Researcher: The target is acyl-[acyl-carrier-protein]-UDP-N-acetylglucosamine O-acyltransferase from Bacteroidota.

Target sequence: MISNQAYIHPDAKLGKNVTVEPFAYIAGDVVIGDDCWIGPGAVIHDGARIGKGCKIHTAASIACTPQDLKFVGEKTTAEIGDYNEIRECVTISRGTASRGKTVVGSHNLIMAYVHIAHDDVVGSHCVMANRVSLAGEVEVGDWAVIGGHVAVHQWTRIGEHTMIQGGALVGKDIPPFITVSNNDPVRFACVNRVGLSRRGFTPETISQIHDACRILFQSGLNYLNGCEEVEKQIPQSPERDRLIRFIRESQRGIIKPYSQSNEKDE

Starting nanobody, numbered sequentially along the chain: EVQLVESGGGLVQPGGSLTLSCAASGSSDIIFEMAWYRQAPGKKRELVAGIMLHGYPIYMDSVKGRFTISRDNAKNSVYLQMNSLRAEDTAVYYCAALTLARIDLEYWGQGTLVTVSS

Predicted structure:
Amino acid sequence: MISNQAYIHPDAKLGKNVTVEPFAYIAGDVVIGDDCWIGPGAVIHDGARIGKGCKIHTAASIACTPQDLKFVGEKTTAEIGDYNEIRECVTISRGTASRGKTVVGSHNLIMAYVHIAHDDVVGSHCVMANRVSLAGEVEVGDWAVIGGHVAVHQWTRIGEHTMIQGGALVGKDIPPFITVSNNDPVRFACVNRVGLSRRGFTPETISQIHDACRILFQSGLNYLNGCEEVEKQIPQSPERDRLIRFIRESQRGIIKPYSQSNEKDE
Amino acid sequence: EVQLVESGGGLVQPGGSLTLSCAASGSSDIIFEMAWYRQAPGKKRELVAGIMLHGYPIYMDSVKGRFTISRDNAKNSVYLQMNSLRAEDTAVYYCAALTLARIDLEYWGQGTLVTVSS
């Protein structure tokens, strides 16, 4: 199970049935849960806390030093849940003094060359395609699907059940349940019907989300007035209330609303 | 382009079993999620089960404990084992897929008919 060509610091705590391939490096302040596979040349740095059933592929660097210039060696963690697929050359930095940790949930598919920066909070069941780059202190909600080469600005929030077209430069918060397109600027495109359907949302719930989104993103109202109009017209539901709360709590502002030019971008 | 071909449908008695298969071909793009949907006469198409590239199946409540979705990534294939079949499971079953290169595009098969006769 464990290659004699790997280095594992004697203080590292590995669970049952952990496989460690040749040339992997595992530091001392590390916890790895049961049934993990640590691929060839993967580096697991001090501060890593990895759940069970994860696959960490070739040359991935977990709990690596934050790239934030204010970091001076603080003892922080990168906390990774269960059943994550972390592909080749992924970097996940540990936290800074800001949050003390970087968090990645469970059941995520994180493809090659993805960067998850210091103090990010990534939910569960996310898909991040090749070369997605999250800056520091980004939040990604559950079930987000992020296309290749998307770059996300520091402190940005990406809501749950979102779909982000590849190549987007995300500088504003993306509300839950929506598909966004265009990279300059990123805009509301439509409700993420495919994602919602695949997660068992009923057609009735999806229709209510659609009606709320029409008011919020397609009516010409500013977002705060849009939230009030949604409260008047759309029956209360957890999804409606989640949209409203997300928008009202935004510190960075919300992505641009729908524009007919979205459909004509070249 | 990704093509999805379903097979394994047919006529079965209540309480019986069937295995549906779906094979993907025509692209080297990574299929990160595959799913089965069904559409009974006069009803909207509904999700039955889904499975991600790295595992983790999802089932609708009406089929939990009776249906099992599985995936063979080497063959780009997904399977639906249907046990304890009921008349209300009668539908055309469709395979669907999402790829990493075109996360905005959902691919569909042609469907395979399952009839559970009482």

Modeller: All structures and binding outcomes here are computed predictions, not measurements.

Researcher: Does F32Y, in CDR1, give stronger binding than the starting design?

Modeller: Yes, stronger binding is predicted, and F32Y becomes the baseline. Both rings rest against target V127. Tyrosine adds a hydroxyl while keeping that hydrophobic contact, but the contacts don't explain the gain.

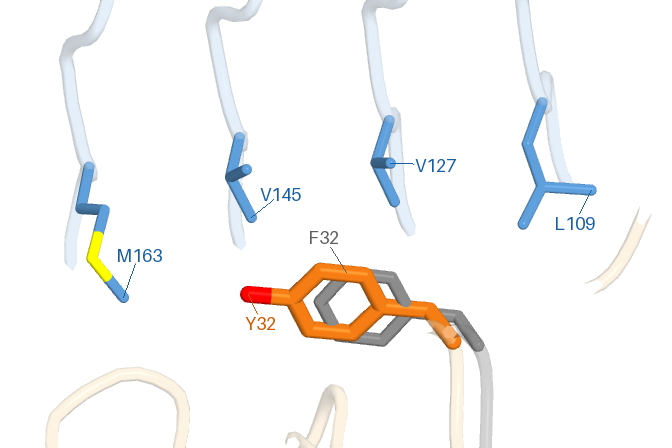
F32Y, with the old side chain gray, the new one orange, and target L109, V127, V145 and M163 blue. Here and below, any dashes link polar atoms that lie close in one sampled model; the text goes by what most predictions agree on, which may be fewer bonds.

Researcher: How does predicted affinity change with A35V, in CDR1?

Modeller: It falls, so A35 stays. Alanine fits against target R198, whereas valine only grazes it, and binder L98 loses target V194. The branched side chain may be too bulky here.

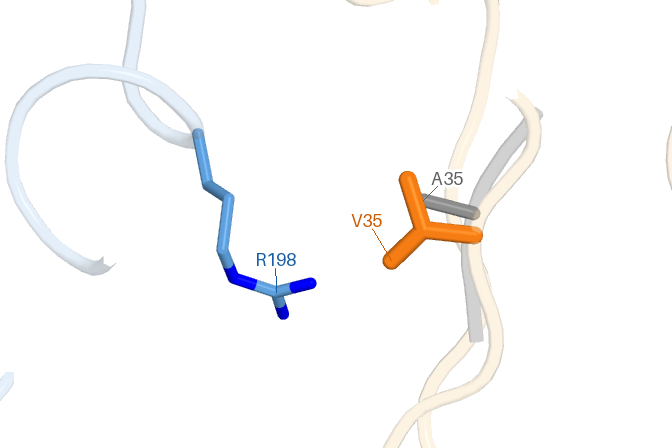
A35V beside target R198.

Researcher: If the CDR3 variant L100Q were built, would it beat the baseline?

Modeller: Probably not; it is predicted to fall far short, so L100 stays. Leucine lies against target M111 and A129, while glutamine merely brushes those and N130. A polar amide probably suits this greasy patch poorly.

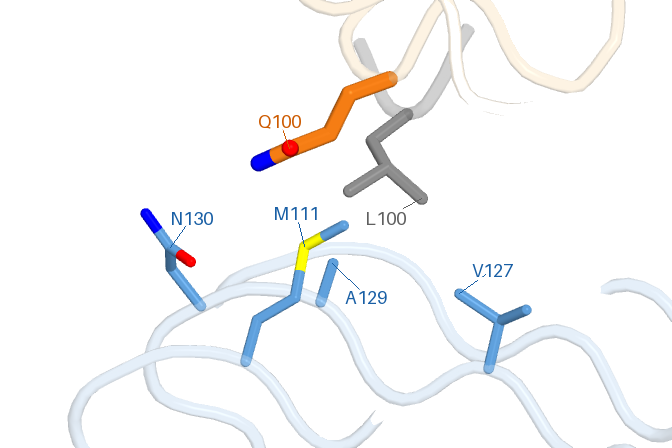
L100Q with target M111, V127, A129 and N130.

Researcher: Is Y56L/D104Y, in CDR2 and CDR3, worth pursuing?

Modeller: No, its modelled binding is far worse, and neither edit is kept. Y56 covers target H107, H125 and W143, but leucine reaches only H107. Y104 settles against target M163 and N192, where aspartate hardly met M163. Binder M52 gains target W143 and binder R102 gains a backbone hydrogen bond to target G166, while binder I103 loses M163. Losing the ring at 56 may outweigh the additions, though either edit could be responsible.

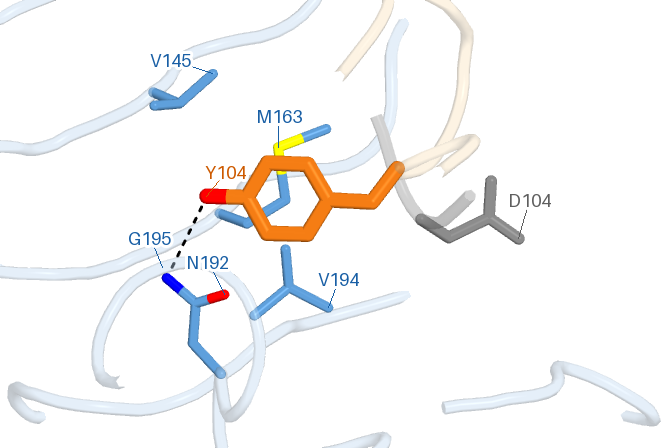
D104Y with target V145, M163, N192, V194 and G195.

Researcher: I'm deciding whether to order Y32N/D104T. Does it bind better or worse than the baseline?

Modeller: Worse; predicted binding drops sharply, and the baseline stands. N32 only skims target V127 and V145, giving up the ring's packing on V127. T104 contacts and hydrogen-bonds to target E266. Binder I58 gains target R198, and binder I103 gains target Q165 and T179. The missing ring is a plausible cause, but both pairs that replace D104 fare badly, so that aspartate may matter too.

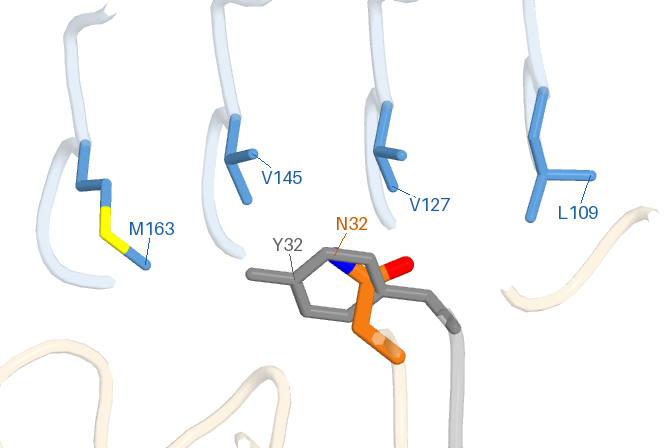
Y32N with target L109, V127, V145 and M163.

Researcher: If we introduce I103M in CDR3, should we expect improvement?

Modeller: No, expect no meaningful change, so I103 stays. Methionine keeps isoleucine's contacts with target V145 and M163 and adds G147. This surface seems to accept either hydrophobic side chain.

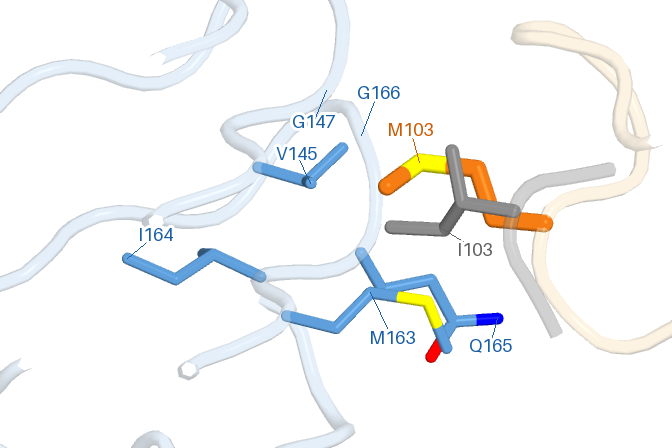
I103M with target V145, G147, M163 and nearby residues.

Researcher: Does M52F, in CDR2, strengthen binding over the baseline?

Modeller: Yes, computed binding is stronger, and M52F is carried forward. Methionine scarcely reaches target V127 and R199, whereas phenylalanine sits against target W143. Binder Y37 gains a hydrogen bond to target S197. The aromatic pairing plausibly helps offset what the binder loses: E33's salt bridge to target R199, L47's contact with target R198, and H54's hydrogen bond to the target H107 backbone.

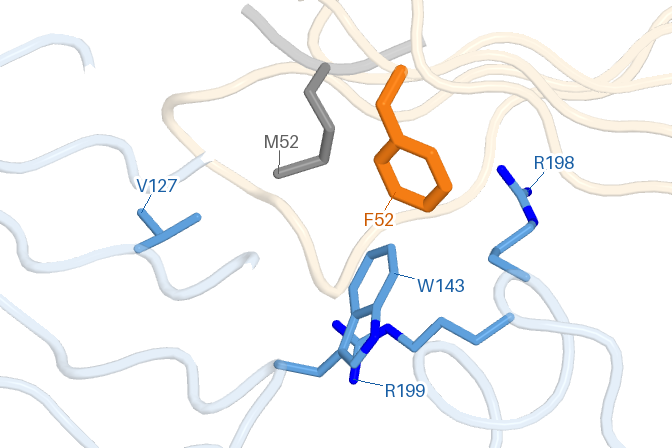
M52F with target V127, W143, R198 and R199.

Researcher: Describe the change in predicted affinity from E33D/I58A, in CDR1 and CDR2.

Modeller: It falls steeply, and both edits are dropped. D33 keeps glutamate's packing and salt bridge with target R198 and adds a bridge to R199. Isoleucine leans on target R199, but alanine only grazes R198. The binder shifts, bringing its Y32, L47 and F52 onto target V145, R198 and V127 respectively, while its Y37 loses packing against R198. Removing isoleucine's bulk may unseat it, though the edits aren't separated.

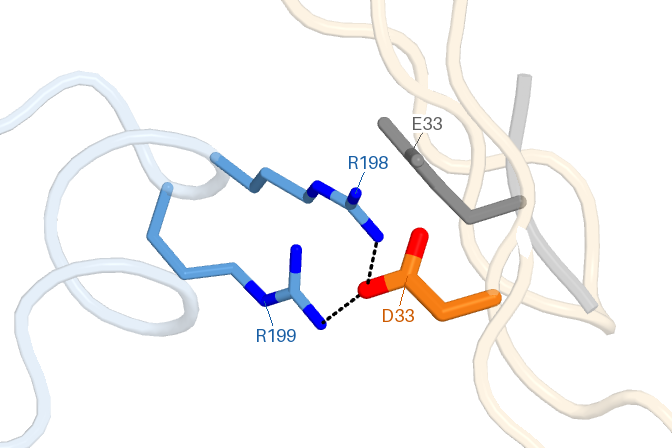
E33D with target R198 and R199.

Researcher: Assuming E33D/A96S were built, would it beat the baseline?

Modeller: Most likely, yes; it is predicted to bind better and becomes the baseline. D33 retains the salt bridge to target R198 without glutamate's packing. In CDR3, alanine hardly meets R198, while serine hydrogen-bonds to it through both side chain and backbone. Binder Y37 gives up its hydrogen bond and packing there. The new polar partners may suit the arginine better, but the credit belongs to the pair.

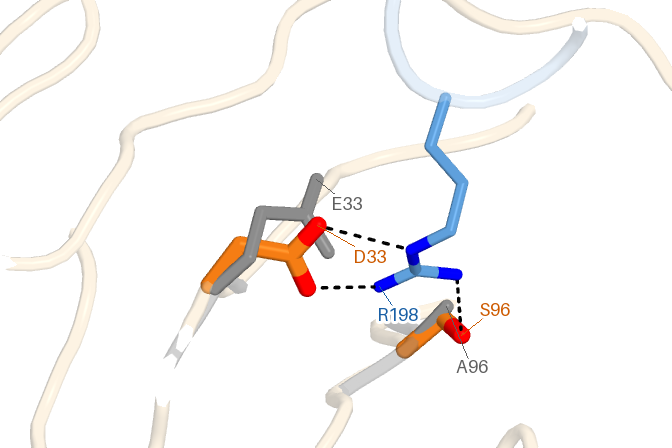
E33D/A96S around target R198.

Researcher: Is L98W, in CDR3, worth pursuing for binding?

Modeller: No, predicted binding is much worse, so L98 stays. Leucine nestles against target V194 and R198; tryptophan keeps R198 but trades V194 for V145. Binder H54 loses target E85, and binder I103 loses target V127, suggesting that the large ring disturbs the wider fit.

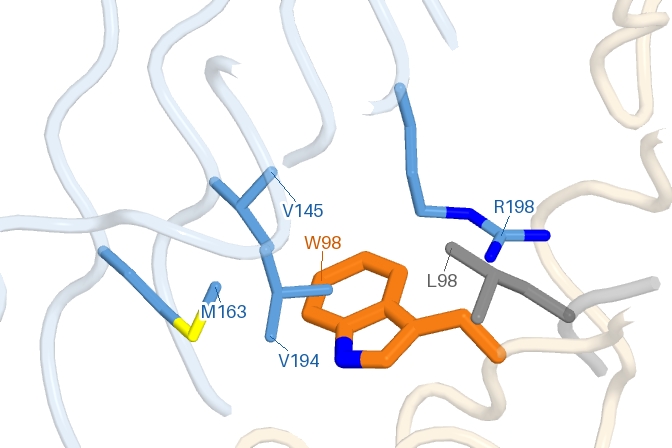
L98W with target V145, M163, V194 and R198.

Researcher: I'm considering ordering Y56F/I103M. Is it better or worse than the baseline?

Modeller: Better; modelled binding improves, and both edits are kept. F56 covers target H107, H125 and W143 as tyrosine does, and M103 matches isoleucine on target V127 and V145. I103M alone is neutral on an earlier baseline, which hints that shedding the hydroxyl helps, but the unchanged contacts offer no explanation.

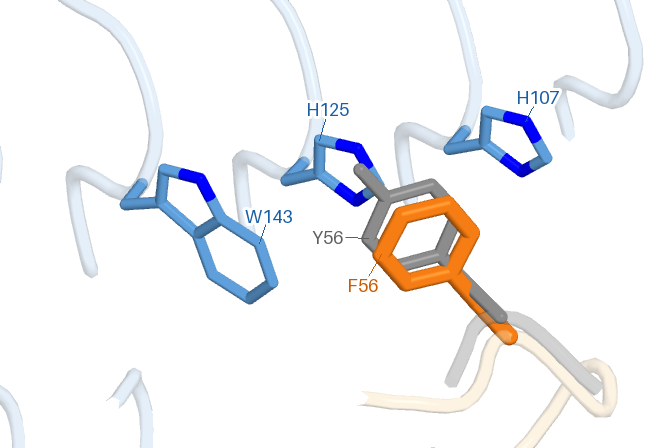
Y56F with target H107, H125 and W143.

Researcher: If we introduce D33Y, should the binder improve?

Modeller: No, expect a large decline, so D33 stays. Tyrosine lies against target R198 but cannot form aspartate's salt bridge. The binder shifts: its Y32 gains target V145 and a hydrogen bond to R199, and its Y37 switches hydrogen bonding from target S197 to R198. Binder H54 and I58 lose target E85 and R199 respectively. The negative charge appears important here.

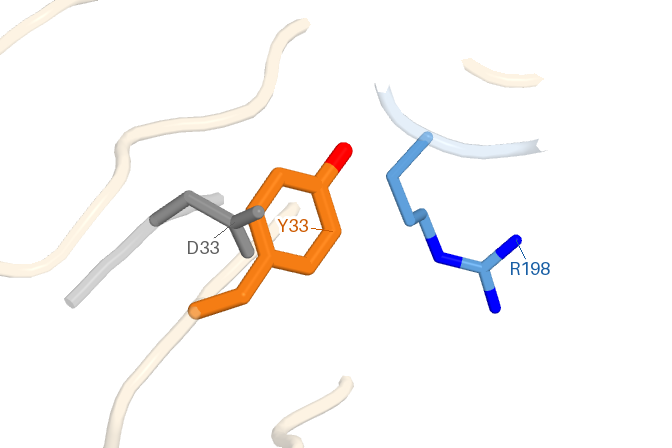
D33Y beside target R198.

Researcher: Does E106V, in CDR3, bring stronger binding than the baseline?

Modeller: No, predicted binding weakens, and E106 is retained. Valine preserves the contact with target V194 but removes a salt bridge to R198, the likely cost. Binder D33 gains packing against that arginine, while binder M103 loses target V127.

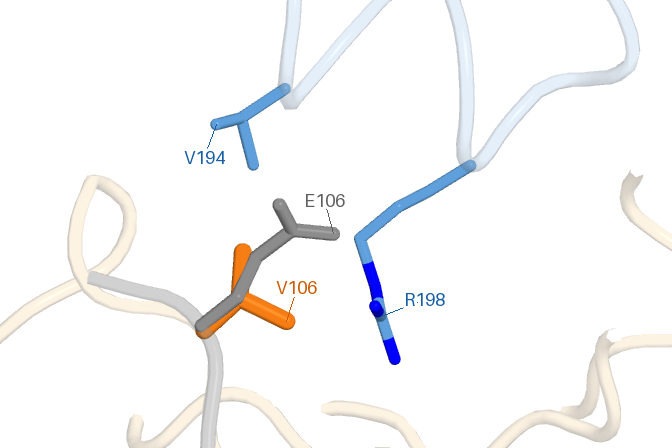
E106V with target V194 and R198.

Researcher: What happens to predicted affinity with L98R?

Modeller: It falls a long way, so L98 stays. Arginine still contacts target V194 and R198, but places a positive charge near R198 and R199, which probably repel it. Binder S96 loses its backbone hydrogen bond to R198, binder M103 loses target V127, and binder H54 trades target E85 for H107.

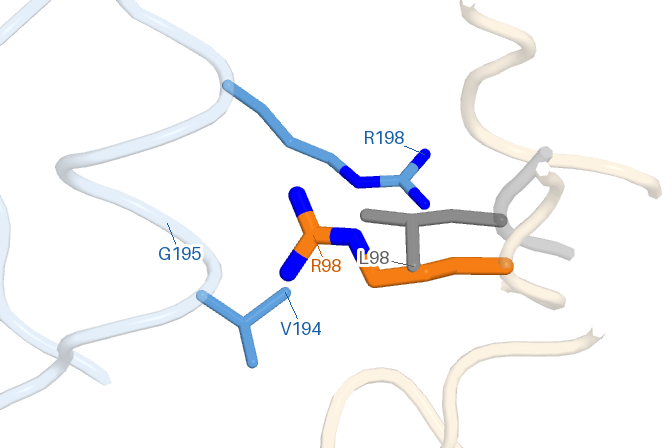
L98R with target V194, G195 and R198.

Researcher: Which design ranks highest overall?

Modeller: F32Y/E33D/M52F/Y56F/A96S/I103M, which is predicted to bind far better than the start and has a confidently modelled interface.

Its sequence: EVQLVESGGGLVQPGGSLTLSCAASGSSDIIYDMAWYRQAPGKKRELVAGIFLHGFPIYMDSVKGRFTISRDNAKNSVYLQMNSLRAEDTAVYYCSALTLARMDLEYWGQGTLVTVSS

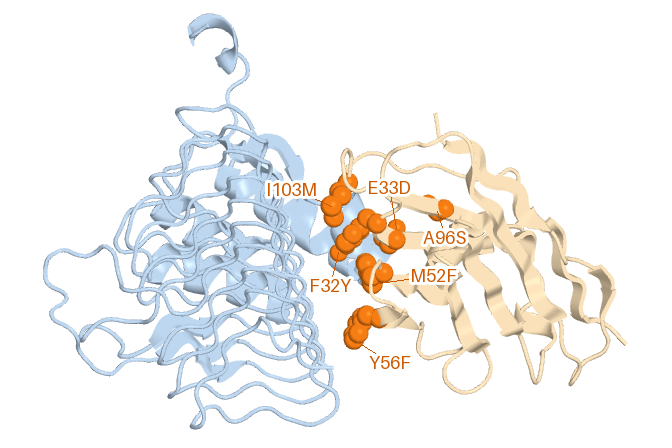
The final complex, with the target pale blue, the binder pale orange, and side chains that differ from the start as orange spheres.

Researcher: What does this target want from a binder?

Modeller: The predictions favor acidic and hydrogen-bonding partners around target R198: binder D33 together with S96, plus E106. Beside them, they prefer a small alanine at 35 and leucine at 98.

Elsewhere they favor hydrophobic packing, with tyrosine at 32 against target V127, phenylalanines at 52 and 56 against target W143, leucine at 100, and methionine or isoleucine at 103. Keeping binder I58, D104 and a ring at 56 looks prudent, though that evidence comes from paired edits.

They argue against extra bulk at 35 or 98, positive charge at 98, a polar amide at 100, and removing the acid at 33 or 106, even when new contacts appear in exchange.